The starting design was an antibody Fv, modelled with its heavy-chain loops against a strand and a neighbouring helix of a YbaB/EbfC family DNA-binding protein from Nonomuraea deserti. Nothing described here was made or assayed, so all structures and outcomes are computed predictions. Residues are numbered sequentially along each chain, without an antibody numbering scheme.

Target: MAVSEPDAAIGRLESLTGTGESPGGRARAVVSAGGLVEEISLGPRAMRMTSQELTAEVLAAVEGARTDERRKAQQVMSEALGEAIAPDELDPDKVAARLARMLASVEALRPSGQV

Starting design: VH: QVQLQESGPGLVKPSETLSLTCTVSGGSISESLEEWGWIRQPPGKGLEWIGSIDNRGSTEYNPSLKSRVTISVDTSKNQFSLKMNSMTAADTAVYYCAREPEITIRLGLLTDGEPFDYWGQGTLVTVSS VL: QSALTQPPSVSGAPGQRVAISCTGSSANIGAGRGVHWYQQLPRTAPKLLIYGNSNRPSGVPDRFSGSQSGTSASLVITGLQPEDEADYFCQSWDSSLKALVFGTGTKVTVL

Here is the predicted structure of the unmutated complex.
């Protein structure tokens, strides 16, 4: 038997990134699985903003990146499970718990008890 | 590897409009937070920023020139352009296009890559009757 | 009336040290806007030499260094070489003028 689809889906979800830009295009963010901010990029005008303005730009870019990551994760899960998954079901904690349950089910069937 | 090249007429009559184009190669205008600027230098004198544009068409202009300057971008041609109205002899200068870099901060690393500032070779524009 | 003022010229013999000042104000260098430096060899376009006060781009020799203090910045060239003969410009953002501003320029002559 080949590697199970749940193991492949976990690997794809763990390697996903989301990207987003602030509405004005002054900041871009990259987030990894679980919503961790990996990268912030700033354009030339961002370096001249007040701290309050820059914070708003960065937060908007991060939120966009998290939305993009959730959309990609939904697509991966839909492909792996053969069904549509709502974006709010892709909360990192919920996804981890769901994948852990899937992996535990597979593990119960394996002779070695390994994933 | 990014290269910029100015093109346009080298001679403009007083009161007429200067029109220059900068062609970007070895990189893409549409895929970055970088901005694209026009700077000029009168012969034997210093540098003056004219204005800059992002890939969405948002502009910033030197307020001393703003009333007669228009910068535009065409991402499908990987080009950006300068129009300057009401040219006078005082506008005789070498006109440069240049890139304003973005800065990237990565978690666990302070920077990933250095900012670049690539310039075109410049084009002399003479305003004369 | 330049927002950033530089000495018109400095000179030195090969191997010596020269320093170029860039004097600004609380609206530009003093606001922490970062100072960039450009080298312009005769009849060529400017080339980025130093960015963000003190950082060297790849390919710029370590004999070039930059610093900032208060409302002023400085470019130092050690081990001066004949090919360093050029014009040097500082650059920053001025929040009062709402413009990118260049310094008045300094001609470095190698004797």
């Amino acid at each position: 038997m080949a590697v199970s689809e749940p193991d492949a889906a976990i690997g794809r979800l763990e390697s996903l990134t989301g990207t987003g830009e602030s509405p004005g295009g002054r900041a871009r963010a990259v987030v990894s699985a679980g919503g961790l901010v990996e990268e912030i990029s700033l354009g030339p005008r961002a370096m001249r903003m007040t701290s309050q303005e820059l914070t708003a730009e960065v937060l908007a870019a991060v939120e966009g990146a998290r939305t993009d990551e959730r959309r990609k994760a939904q697509q991966v899960m839909s492909e792996a499970l053969g069904e549509a998954i709502a974006p709010d079901e892709l909360d990192p904690d919920k996804v981890a718990a769901r994948l852990a349950r899937m992996l535990a089910s597979v593990e119960a069937l394996r002779p070695s008890g390994q994933v | 590897q990014v290269q910029l090249q100015e093109s346009g007429p080298g001679l403009v009559k007083p009161s007429e409009t200067l029109s220059l184009t900068c062609t970007v190669s070895g990189g893409s205008i549409s895929e970055s937070l970088e901005e694209w600027g026009w700077i000029r230098q009168p012969p034997g004198k210093g540098l003056e920023w004219i204005g800059s544009i992002d890939n969405r068409g948002s502009t910033e202009y030197n307020p001393s020139l703003k009333s007669r300057v228009t910068i535009s971008v065409d991402t499908s041609k990987n080009q950006f352009s300068l129009k300057m109205n009401s040219m006078t002899a005082a506008d005789t200068a070498v006109y440069y296009c240049a890139r304003e870099p973005e800065i990237t901060i990565r978690l666990g690393l302070l920077t990933d890559g250095e900012p670049f500032d690539y310039w075109g070779q410049g084009t002399l524009v003479t305003v004369s009757s | 009336q330049s927002a950033l003022t530089q000495p018109p010229s400095v000179s030195g013999a090969p191997g010596q040290r020269v320093a170029i000042s860039c004097t600004g104000s609380s609206a530009n260098i003093g606001a922490g806007r970062g100072v960039h430096w450009y080298q312009q060899l005769p009849r060529t376009a400017p080339k980025l030499l130093i960015y963000g006060n003190s950082n060297r781009p790849s390919g710029v020799p370590d004999r070039f260094s930059g610093s900032q203090s208060g409302t002023s910045a400085s470019l130092v060239i050690t081990g001066l070489q004949p090919e360093d003969e050029a014009d040097y410009f500082c650059q920053s953002w001025d929040s009062s003028l709402k413009a990118l501003v260049f310094g008045t320029g300094t001609k470095v002559t190698v004797l």

In CDR-H3, VH I103, I105 and L107 formed backbone hydrogen bonds with target strand residues L42, I40 and E38. VH L33 in CDR-H1 rested against target A27, R28 and S41 through G43. Much of the rest was charge pairing: VH E35, D54, E60 and E102 met the target's R26, R28, R45 and R48, while VH R56 met target E21. VH S58 hydrogen-bonded to target R45, and VL W93 lay against target R48.

The first mutant, VH S58T/T59D in CDR-H2, came out behind the starting design in the prediction. S58 had held target R45 through both backbone and side chain, while T59 only grazed it. The mutant could not be placed reliably, so its contacts were unknown and neither substitution could be singled out.

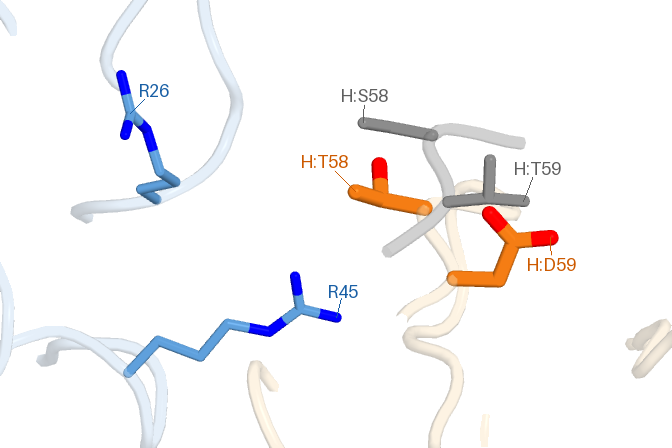
VH S58T/T59D near target R26 and R45, with old side chains in gray, new ones in orange and target residues in blue. The close-ups each come from a single predicted structure, whose polar contacts are dashed; the text follows the consensus of the predictions, so the two can differ.

With VH S58Y alone, predicted affinity decreased. Again the pose was uncertain. Tyrosine keeps a hydroxyl but carries it beyond a bulky ring, so it probably could not reproduce serine's close approach to target R45.

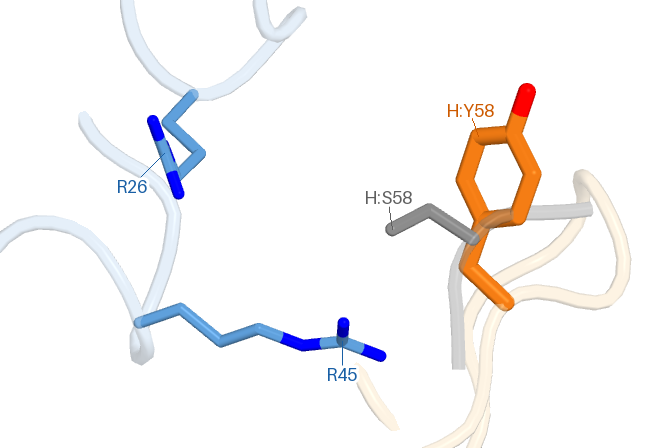
VH S58Y with target R26 and R45.

For VH E35D/T104I/L107G, the modelled interaction got stronger. In CDR-H1, the shorter D35 kept the salt bridge to target R45 but gave up the one to R26. In CDR-H3, I104 stayed against target E39 without threonine's hydrogen bond to S41, and G107 lost leucine's contacts with target L36 and E38. Elsewhere, VH R56 gained contact with target G25, VH I105 settled against target I40, and VL R33 hydrogen-bonded to the backbone of target M47. A better overall fit may have outweighed the losses, though no single substitution could be credited. All three were carried forward.

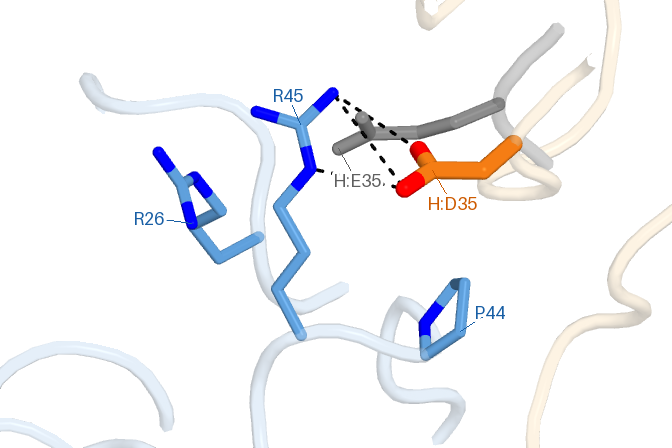
VH E35D with target R26, P44 and R45.

Combining VH L33I/S52N with VL W93E made the modelled interface deteriorate relative to that new best. I33 touched target S41 through G43 but lost A27 and R28, and VH position 52 in CDR-H2 remained at the fringe of target R45. In CDR-L3, E93 added a salt bridge to target R48, so an extra charge pair did not guarantee a gain.

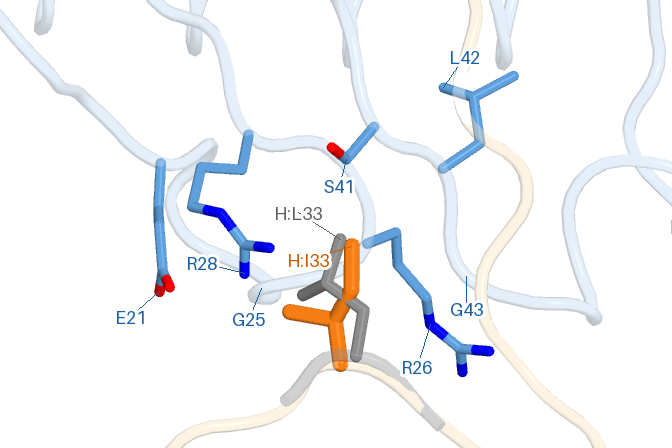
VH L33I with target E21, G25, R26, R28 and S41 through G43, the old binder laid onto the new pose.

VH D35Y/S58Q/I104N was predicted to destabilize the complex. Y35 still lay against target P44 and R45 but had no charge for a salt bridge, and Q58 lost the hydrogen bonds to R45. N104 hydrogen-bonded to target E39 and S41, and VH E100 picked up a salt bridge to R45. These gains apparently failed to replace the original grip on that arginine.

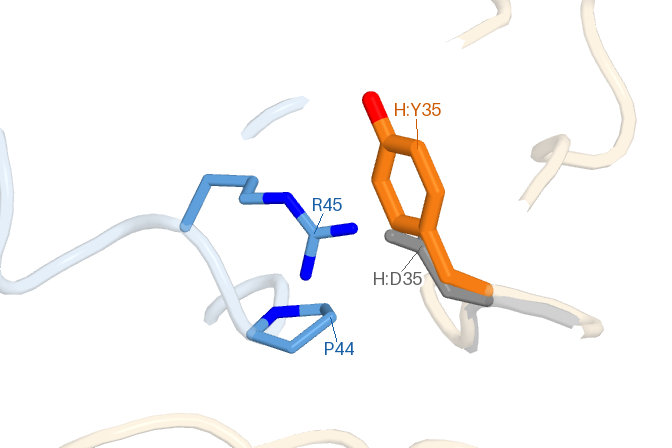
VH D35Y with target P44 and R45, the old binder laid onto the new pose.

The modelled interaction got weaker with VH L33I/S58W. This time I33 kept all of leucine's partners, which pointed suspicion at position 58. W58 reached target G24 and R26 and retained the backbone hydrogen bond to R45, but lost the side-chain one. Together with the earlier mutants, this suggested that the site suits a small, unbranched polar residue.

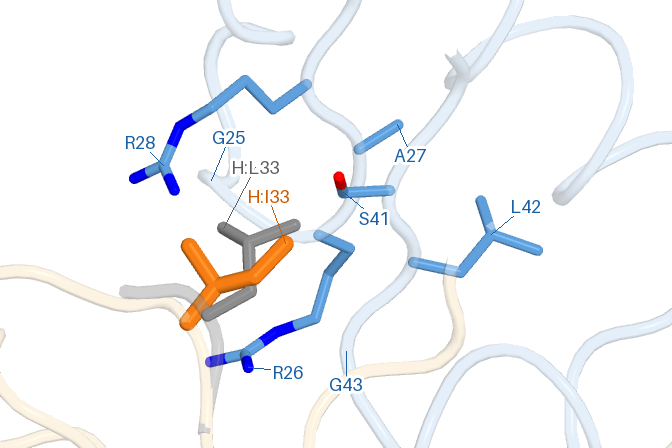
VH L33I with target G25 through R28 and S41 through G43.

Next came VH P115G in CDR-H3, and predicted affinity increased. Neither residue made lasting contact with the target, and VH R106 actually lost its packing against target E39, so the contacts did not explain the result. Glycine may have freed a backbone that proline had constrained. The substitution joined the best design so far.

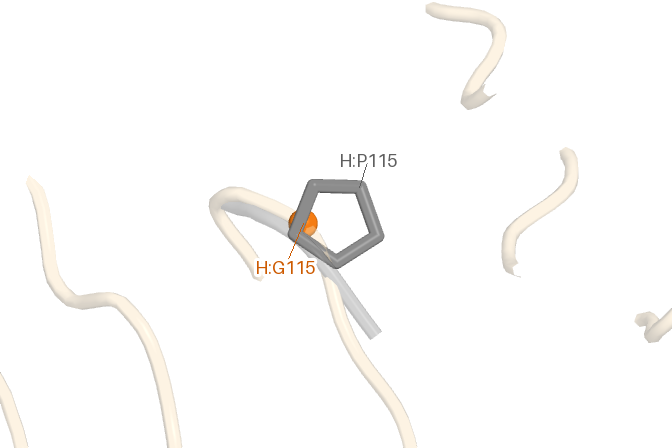
VH P115G, with no target residue close enough to be drawn.

VH T59M/I105K came out behind in the prediction. M59 remained marginal to target R45, and K105 kept the backbone hydrogen bond to target I40. With the direct contacts so little changed, the cause was unclear, although a charged lysine may be a poor neighbour for that hydrophobic residue.

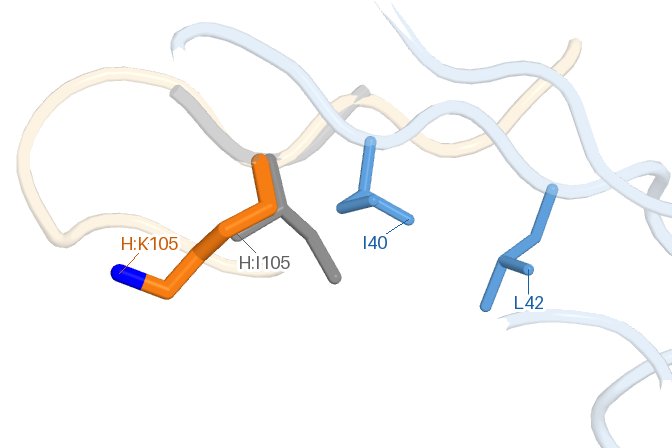
VH I105K with target I40 and L42.

Predicted affinity also fell for VH I53L/E102H. Position 53 in CDR-H2 hardly reached target R45 with either side chain. H102 gave up the salt bridge to target R28 and only brushed S41 through G43, while VH D54 gained a salt bridge to target R26. The effect of histidine could not be separated from that of the change at 53.

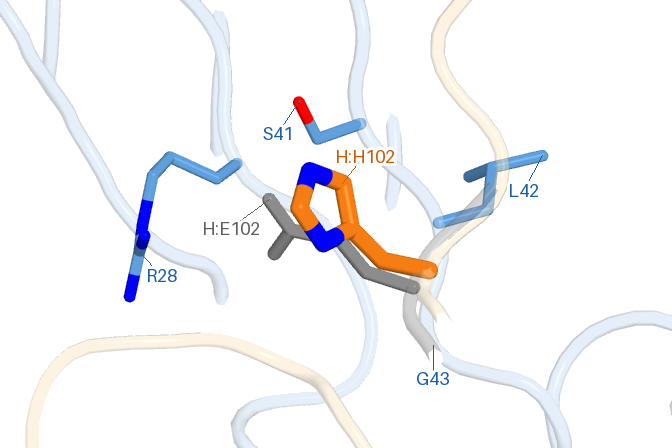
VH E102H with target R28 and S41 through G43.

VH E60T in CDR-H2 left the modelled interaction about as strong as before. Threonine stayed against target R45 but lost the salt bridge to R48. VH E100 paired with R48 instead and VL L100 moved against it, which plausibly compensated. The substitution was not kept.

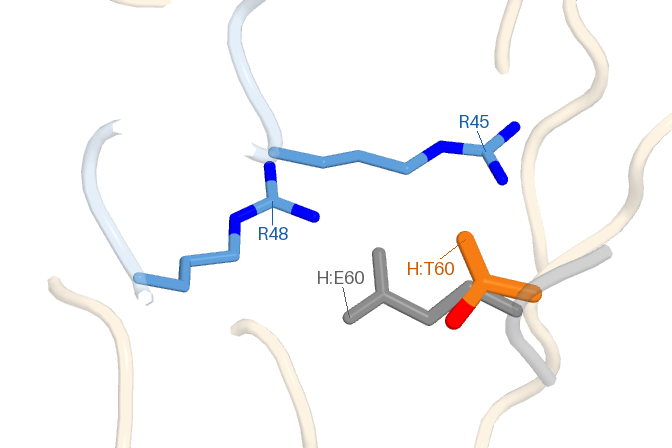
VH E60T with target R45 and R48.

With VH E100L/I104G in CDR-H3, the modelled interface deteriorated. L100 lay against target P44 as glutamate had, but G104 had no side chain to cover target E39. VH L33 also shifted from target A27 toward R26. The lost packing or a looser loop may have been responsible, as may the removal of an acid near the target's arginines.

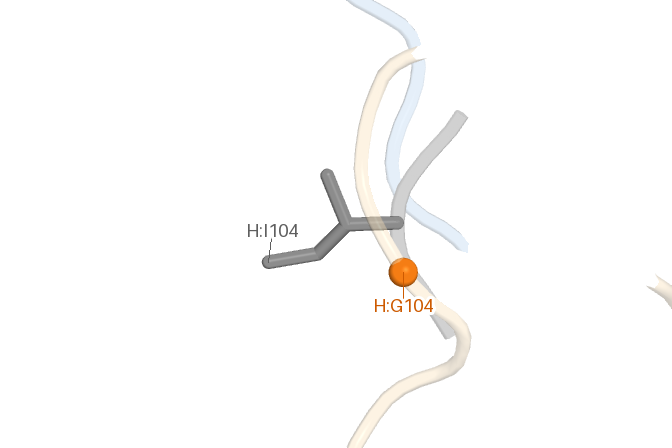
VH I104G, the old binder laid onto the new pose, with no target residue close enough to be drawn.

VH E31D with VL R33Q/W93Q made little difference to predicted affinity. VH position 31 in CDR-H1 stayed at the edge of target R28. In CDR-L1, Q33 lost the hydrogen bond to the backbone of target M47, while Q93 kept contact with target R48 and added a hydrogen bond to it. The changes may have offset each other, and none was retained.

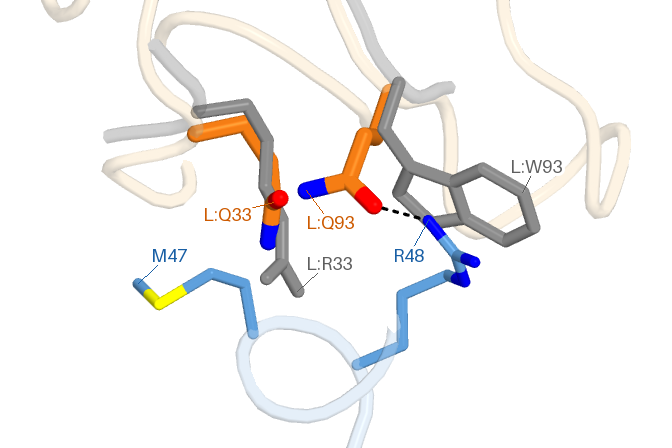
VL W93Q/R33Q with target M47 and R48.

VH T59Q/I103L came out level in the prediction. Q59 was as peripheral to target R45 as threonine. L103 preserved the backbone hydrogen bond to target L42, and its side chain moved from M47 to L42, apparently trading one hydrophobic partner for another. The best design so far stood.

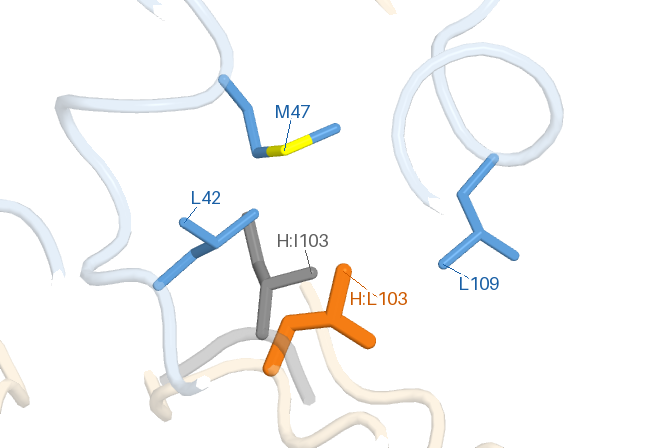
VH I103L with target L42, M47 and L109, the old binder laid onto the new pose.

VH R56K/E102R was predicted to leave the stability of the complex about unchanged. In CDR-H2, K56 kept the salt bridge to target E21 but lost the contacts with P23 through G25. R102 replaced a salt bridge with a like charge beside target R28, normally an unfavourable exchange. New hydrogen bonds from VH S32 to target E21 and R28 may have compensated. Although not kept, this mutant showed that the acid at 102 was dispensable in this combination.

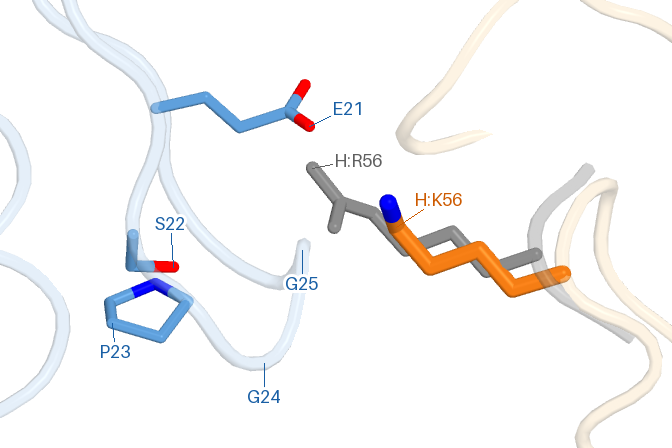
VH R56K with target E21 through G25.

VH E34D with VL R33Y came out ahead in the prediction. In CDR-H1, position 34 only skimmed target P44 before and after. Y33 exchanged the hydrogen bond to the backbone of target M47 for packing against R48, and VH D54 regained its salt bridge to target R26. An aromatic ring plausibly suits this arginine-rich helix better than another positive charge, though the substitutions were not tried separately. Both were kept.

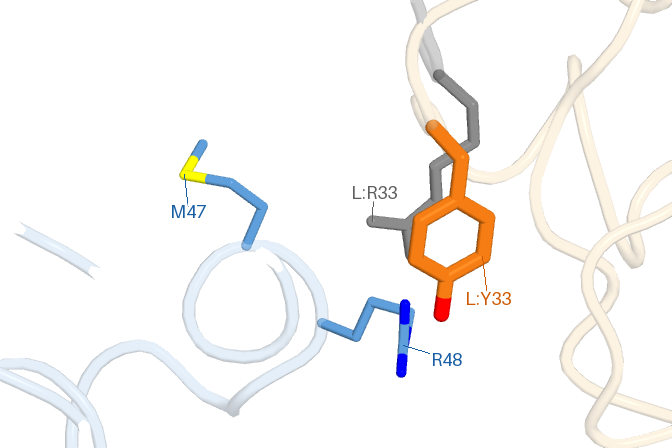
VL R33Y with target M47 and R48.

That mutant was the best design overall, carrying VH E34D/E35D/T104I/L107G/P115G and VL R33Y. Its predicted binding was far stronger than that of the starting design, and its interface was modelled with confidence.

Final design: VH: QVQLQESGPGLVKPSETLSLTCTVSGGSISESLDDWGWIRQPPGKGLEWIGSIDNRGSTEYNPSLKSRVTISVDTSKNQFSLKMNSMTAADTAVYYCAREPEIIIRGGLLTDGEGFDYWGQGTLVTVSS VL: QSALTQPPSVSGAPGQRVAISCTGSSANIGAGYGVHWYQQLPRTAPKLLIYGNSNRPSGVPDRFSGSQSGTSASLVITGLQPEDEADYFCQSWDSSLKALVFGTGTKVTVL

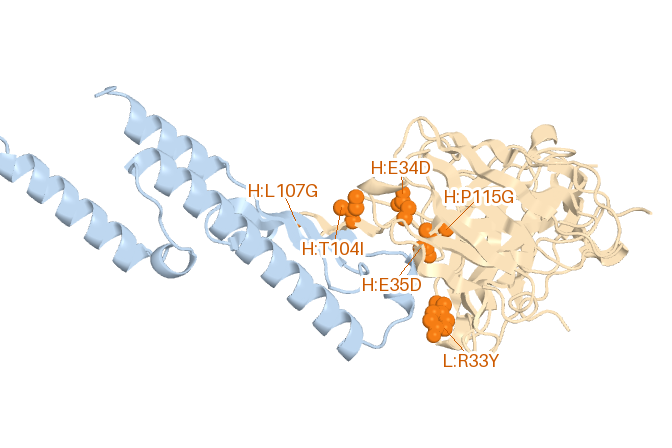
The whole final complex, with the target in pale blue, the binder in pale orange and side chains that differ from the start as orange spheres.

For this target, the predictions favor a binder that surrounds R45 and follows the exposed strand. Around target R45, they favor an acid at VH 35 and serine at VH 58. Along the strand, they favor backbone hydrogen bonds from VH 103 and 105 to target L42 and I40, with aliphatic side chains at VH 103 through 105 and leucine at VH 33. Flexible glycine suited VH 115, away from the target, and the leucine at VH 107 was expendable.

The best model also placed aromatics at VL 33 and 93 against target R48, an acid at VH 54 against R26, and basic residues at VH 56 and 106 against target E21 and E39. The acids at VH 60 and 102 could be replaced when other contacts formed.

The predictions argue against enlarging VH 58. More tentatively, since these changes came in combinations, they disfavor removing the charge at VH 35, putting isoleucine at VH 33, stripping the side chain from VH 104 or placing lysine at VH 105.